The target is A-type ATP synthase subunit E from Methanococcoides burtonii.

Target sequence: MGLETVIKDIMSAAQTEVNVINADADAEVSQILDDARQTAKKIMGDRLAKAEDDIKRLRQQEISSANLEVKRAMLNARKEVLDKVYNNAIDSIVSLPGSKQEELLKAIIDENDSNGSNIYSNKDSEKLVRKLSSLEYAGNIDCIGGLTIENSDGTVRLDYTYDMILKNVNEQSLKQTSDILFG

Starting minibinder sequence: SKNEVIADVLAMLFEVELYMRRGGRGRSPELAARVLAAIRAYLEARLGSDDPDPEELARKEEELRRAMREFR

Structure prediction before any mutation:
């Protein structure tokens, strides 16, 4: 067994050991980089998932807000139609022939002339009210028709204006009117 | 024109309310109730379907007119 062979065997074993150390170091570096890449992918994925959830919440809020706006617009449109119906009823009452206007005013006056001292109407009805009532005509009021009656000291006032009567009828009928029109 | 029919009905209800509200012992709640029933029947016949029966509608309209005359 020659000295050259022993030296050659020692150097070959040392080279093999160096190669193993370098391979282990390379594998450790690769593992650290892979772990860092997987961590970065997880952070990115989590941030994208959160952004998607935030977008979903914002979209749901927008849909809910749009639904409320549609409902408000529908209620406003219904109110406009109901106002037109009410105004048409006013026009019908104001357009009643003079003989019918006299009949209605007489019906009120005959039951209430003994209950007061002062009577009021709009200007257009003044002549007729003076004709029909023995009460003192105390002035004009702003109304579409009808009359009011007061006692002598003004502490009691009876409101028979067409405005108040029709308003009450319209309010009492509002559900039925809405059901017929929109139901 | 549902709007016009309802406006006409409101004018009839206005007249009933005026007579009932005026006070005194001459009011007839029974006749007022008949007018209200006739109004309801008329509305159902006229607006209750898209294709009202003309004969039934004419009957309900005449019944309403009669009830109003008797009330007045």
């Amino acid at each position: 067994m020659g000295l050259e062979t022993v030296i050659k065997d020692i150097m070959s074993a040392a080279q093999t050991e160096v190669n193993v150390i370098n391979a282990d170091a390379d594998a450790e570096v690769s593992q650290i980089l892979d772990d860092a890449r997987q961590t970065a992918k997880k952070i990115m994925g989590d941030r994208l998932a959160k952004a998607e959830d935030d977008i979903k919440r914002l979209r749901q809020q927008e849909i809910s807000s749009a639904n409320l706006e549609v409902k408000r617009a529908m209620l406003n449109a219904r109110k406009e139609v109901l106002d037109k119906v009410y105004n048409n009823a006013i026009d019908s009452i104001v357009s009643l022939p003079g003989s019918k206007q006299e009949e209605l005013l007489k019906a009120i006056i005959d039951e209430n002339d003994s209950n007061g001292s002062n009577i009021y109407s709009n200007k257009d009805s003044e002549k007729l009210v003076r004709k029909l009532s023995s009460l003192e005509y105390a002035g004009n009021i702003d109304c579409i028709g009808g009359l009011t009656i007061e006692n002598s000291d003004g502490t009691v006032r009876l409101d028979y204006t067409y405005d108040m009567i029709l308003k009450n009828v319209n309010e009492q009928s509002l559900k039925q009117t809405s059901d017929i029109l929109f139901g | 024109s549902k709007n016009e029919v309802i406006a006409d009905v409101l004018a009839m209800l206005f007249e009933v309310e005026l007579y009932m509200r005026r006070g005194g012992r001459g009011r007839s709640p029974e006749l007022a109730a008949r007018v209200l029933a006739a109004i309801r029947a008329y509305l159902e016949a006229r607006l209750g379907s898209d294709d009202p029966d003309p004969e039934e509608l004419a009957r309900k309209e005449e019944e309403l007119r009669r009830a109003m005359r008797e009330f007045r």

All structures and binding changes described here are computed predictions, not experimental observations.

The Y19R variant shows about the same predicted binding as the starting design, which remains the baseline. Binder Tyr19, in helix 1, hydrogen-bonds to target Glu103 and lies against Leu104 and Ala107. Arginine exchanges these contacts for a salt bridge to Glu103, which may offset the lost packing.

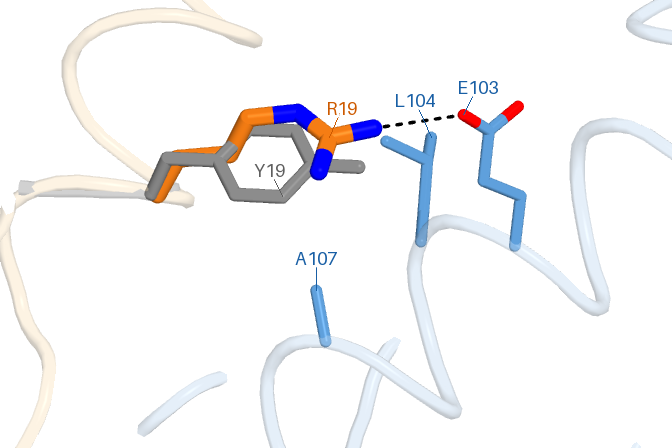
Y19R beside target Glu103, Leu104 and Ala107, with the old side chain in gray, the new one in orange and target residues in blue. In every panel, a dashed line is a polar contact in that particular model; the text follows the consensus of the predictions, so the two can differ.

With L13A in place, the binder is predicted to fall far short of the baseline. Binder Leu13 rests against target Val169, whereas the alanine design cannot be placed reliably on the target. Position 13 probably needs a side chain long enough to reach that valine.

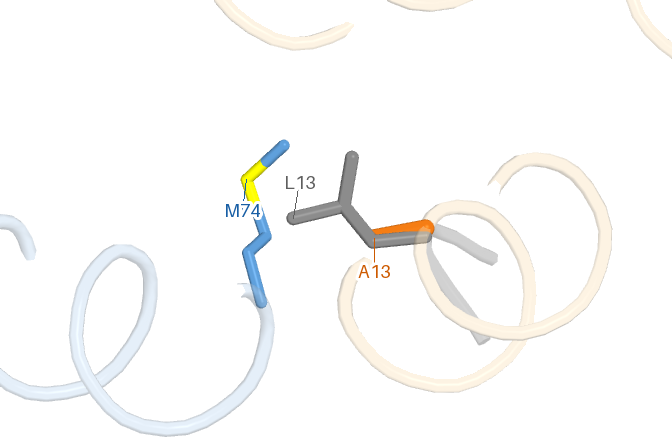
L13A near target Met74, with the old binder laid onto the new pose.

Engineered into the baseline, F14L greatly loosens modelled binding. Binder Phe14 sits among target Ile93, Tyr162, Ile165 and Leu166, and with leucine no dependable binding mode emerges. Although hydrophobic, leucine may be too small to fill this pocket as the flat ring does.

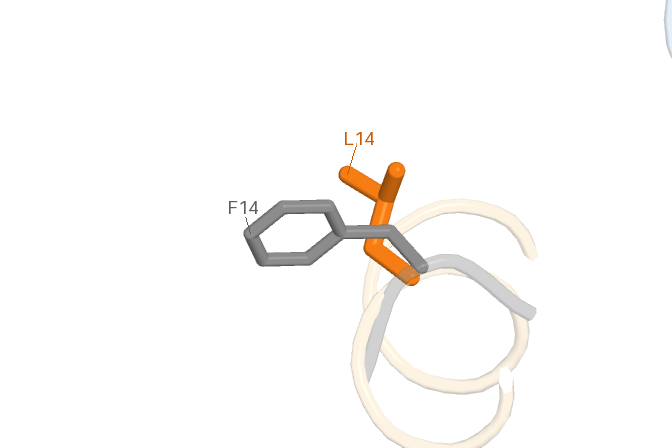
F14L, with the old binder laid onto the new pose and no target residue close enough to draw.

Introducing E17V into the binder sharply lowers its predicted affinity. Binder Glu17 lies across target Ile165 and Val169, while the valine design has no well-defined position on the target. Valine is chemically compatible with such nonpolar neighbors, so the contacts do not explain the loss in this sequence.

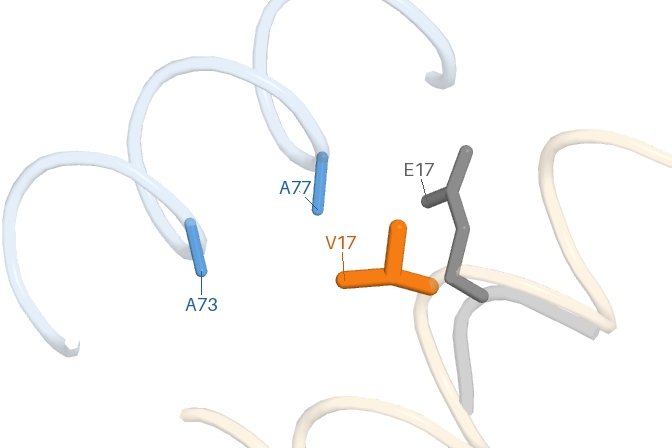
E17V near target Ala73 and Ala77, with the old binder superimposed on the new pose.

R22F is expected to leave affinity essentially intact and is not carried forward. Binder Arg22 contacts target Ala107 and Glu111 and hydrogen-bonds to the Ala107 backbone. Phenylalanine instead meets target Ile108, Tyr160, Met164 and Ile165, while its backbone keeps a hydrogen bond to Asn112. The new hydrophobic packing may balance the losses, which include the hydrogen bond from binder Tyr19 to target Glu103.

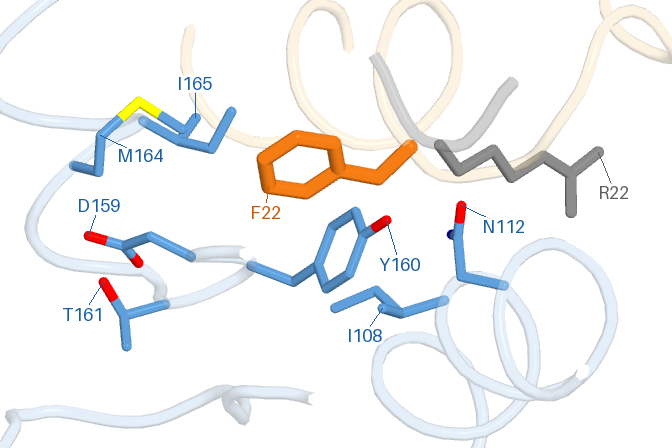
R22F among target residues including Ile108, Asn112, Tyr160, Met164 and Ile165.

The G23T variant shows greatly reduced computed binding. Binder Gly23 lies in a loop and only grazes target Glu111, yet threonine leaves the arrangement of the complex uncertain. The loop may require backbone angles or close spacing that a branched residue cannot accommodate.

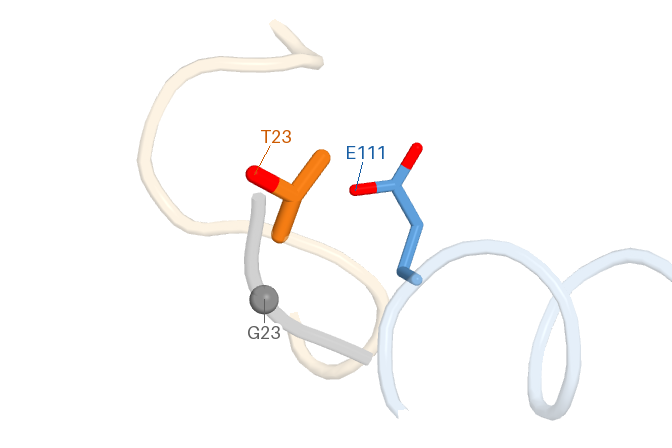
G23T next to target Glu111.

With F14I in place, the binder is predicted to underperform the baseline. The fit of binder Phe14 against target Ile93, Tyr162, Ile165 and Leu166 gives way to an unreliable placement. As with leucine, an aliphatic side chain seems a poor substitute for the ring.

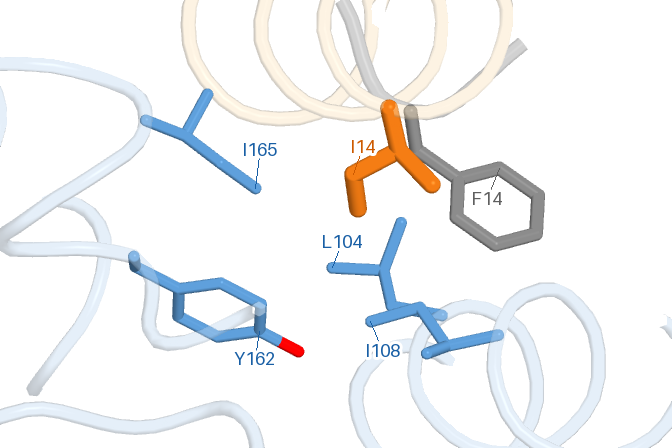
F14I near target Leu104, Ile108, Tyr162 and Ile165, with the old binder overlaid on the new pose.

Built into the baseline, L13E tightens predicted binding, and this design becomes the new baseline. Like leucine, binder Glu13 touches target Val169, but it also hydrogen-bonds to target Ser173. Its nonpolar stem and polar tip appear to suit a spot where a hydrophobic surface borders a hydroxyl group.

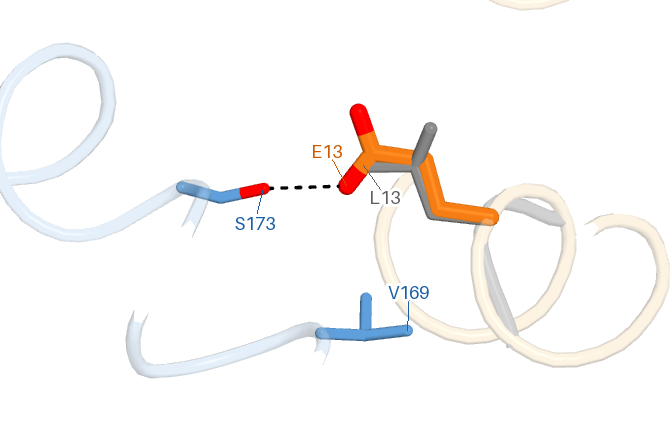
L13E beside target Val169 and Ser173.

Introducing F14Y into the L13E baseline lowers its expected affinity by a wide margin. Phenylalanine occupies the pocket formed by target Ile93, Tyr162, Ile165 and Leu166, but tyrosine yields no trustworthy complex. The added hydroxyl may crowd this largely nonpolar site or be costly to bury.

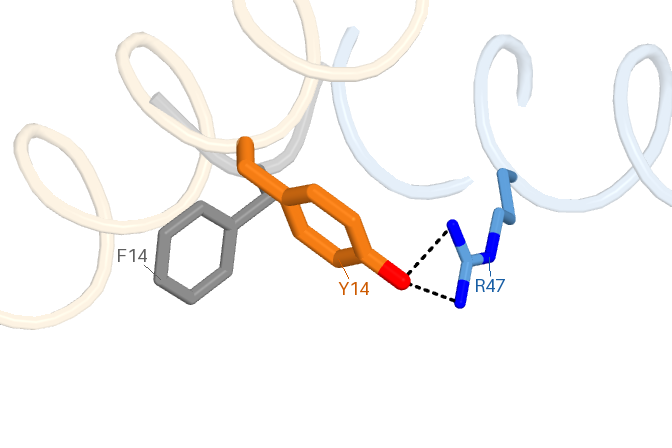
F14Y near target Arg47, with the old binder laid onto the new pose.

L18F is expected to lower affinity severely. Leucine and phenylalanine at binder position 18 both contact target Leu104, Ile108, Tyr162 and Ile165. Nearby, binder Glu15 loses its salt bridge to target Lys100 and binder Arg22 leaves target Glu111, although binder Tyr19 and Arg21 gain hydrogen bonds. The bulkier ring may shift the helix into a less favorable position.

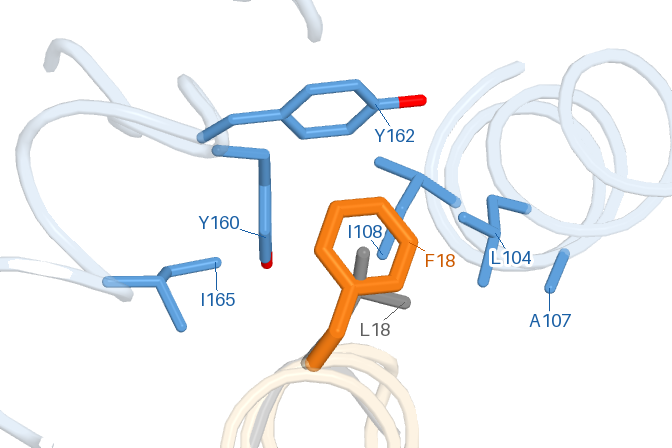
L18F among target Leu104, Ala107, Ile108, Tyr160, Tyr162 and Ile165.

The N3I variant shows improved predicted binding, making N3I/L13E the baseline. Near the start of helix 1, binder Asn3 touches only target Val85. Isoleucine also reaches target Val81 and Lys84, and binder Lys2 gains contact with target Leu181. The benefit may come from replacing a polar amide beside Val85, and not necessarily from the wider reach.

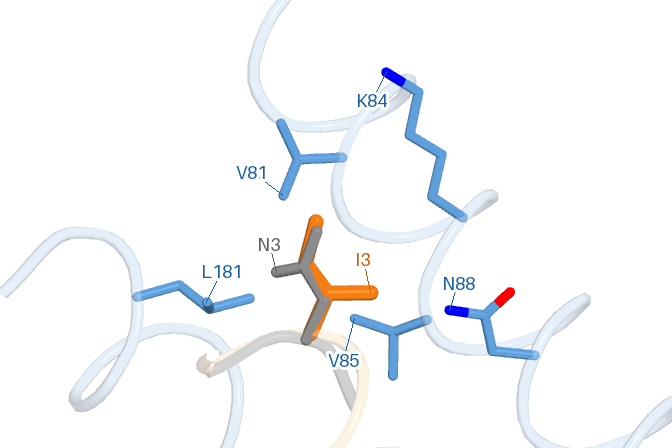
N3I beside target Val81, Lys84, Val85, Asn88 and Leu181.

With E17V added to N3I/L13E, the binder is predicted to outbind the baseline, and the substitution is kept. Binder Val17 contacts target Ile165 and Val169, just as glutamate does. Elsewhere, Arg40 and Leu43 of binder helix 2 engage target Gln176 through a backbone hydrogen bond and packing, respectively, while binder Lys2 and Ile6 lose contact with target Leu181 and Ile180. Because E17V is strongly unfavorable in the starting design, its benefit depends on context. Ile3, Glu13 or both may steady the helix enough for valine to exploit its nonpolar surroundings.

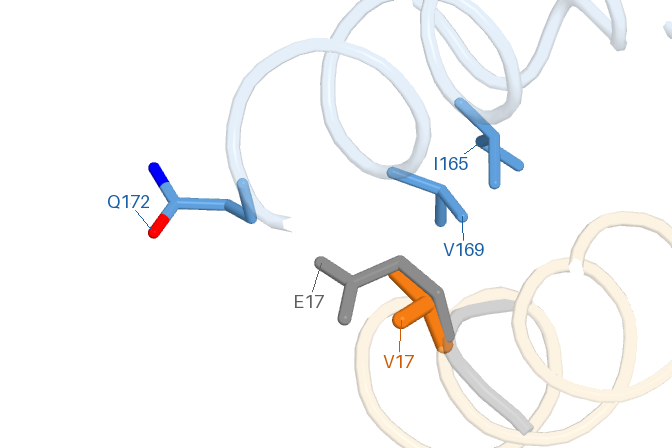
E17V beside target Ile165, Val169 and Gln172.

A11M is expected to leave affinity about where it is, so the N3I/L13E/E17V baseline stands. Binder Ala11 scarcely reaches target Ser92 and Ile93, whereas methionine settles against both and against Ala89. Binder Ala7 and Tyr19 lose contact with target Ala89 and Leu104, respectively, suggesting that packing is redistributed with little net gain.

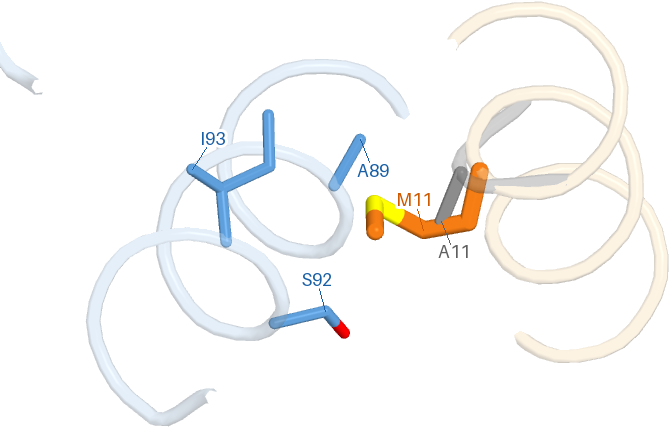
A11M beside target Ala89, Ser92 and Ile93.

Introducing I3T into the binder roughly maintains its predicted affinity, and the baseline retains Ile3. Threonine gives up target Val81 and Lys84 but stays against Val85. The outer contacts therefore seem dispensable, and a beta-branched side chain with a methyl group may be enough.

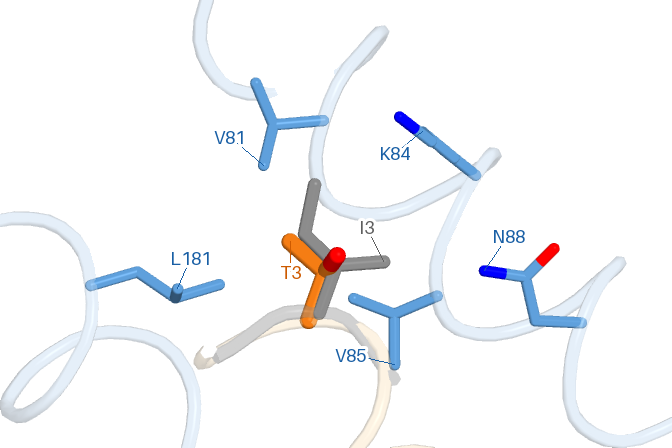
I3T beside target Val81, Lys84, Val85, Asn88 and Leu181.

The best design overall is N3I/L13E/E17V, which has a confidently modelled interface and is predicted to bind far better than the starting design.

Final sequence: SKIEVIADVLAMEFEVVLYMRRGGRGRSPELAARVLAAIRAYLEARLGSDDPDPEELARKEEELRRAMREFR

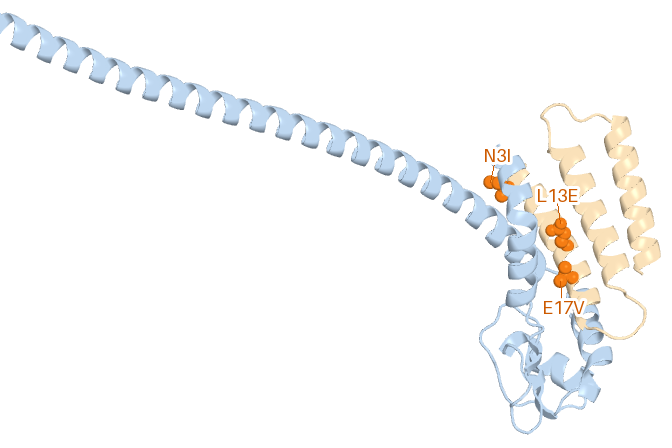
The whole final complex, with the target in pale blue, the binder in pale orange and the N3I/L13E/E17V side chains as orange spheres.

For this target, the predictions favor a binder helix with a closely fitted hydrophobic center: Phe14 against target Ile93, Tyr162, Ile165 and Leu166, and Leu18 extending the patch to target Leu104 and Ile108. Position 13 does best with glutamate, which reaches target Val169 and hydrogen-bonds to Ser173. Position 3 suits isoleucine or threonine against target Val85, and valine at position 17 is favored with N3I/L13E present.

The margins appear more tolerant. Binder Glu15, Tyr19 and Arg22 make polar contacts with target Lys100, Glu103 and Glu111, and binder helix 2 rests on target Gln176 and Ile180, but Y19R, R22F and A11M each change predicted binding little. The predictions argue against leucine, isoleucine or tyrosine at position 14, phenylalanine at 18, alanine at 13, threonine in place of the loop Gly23, and valine at 17 in the otherwise unchanged starting sequence.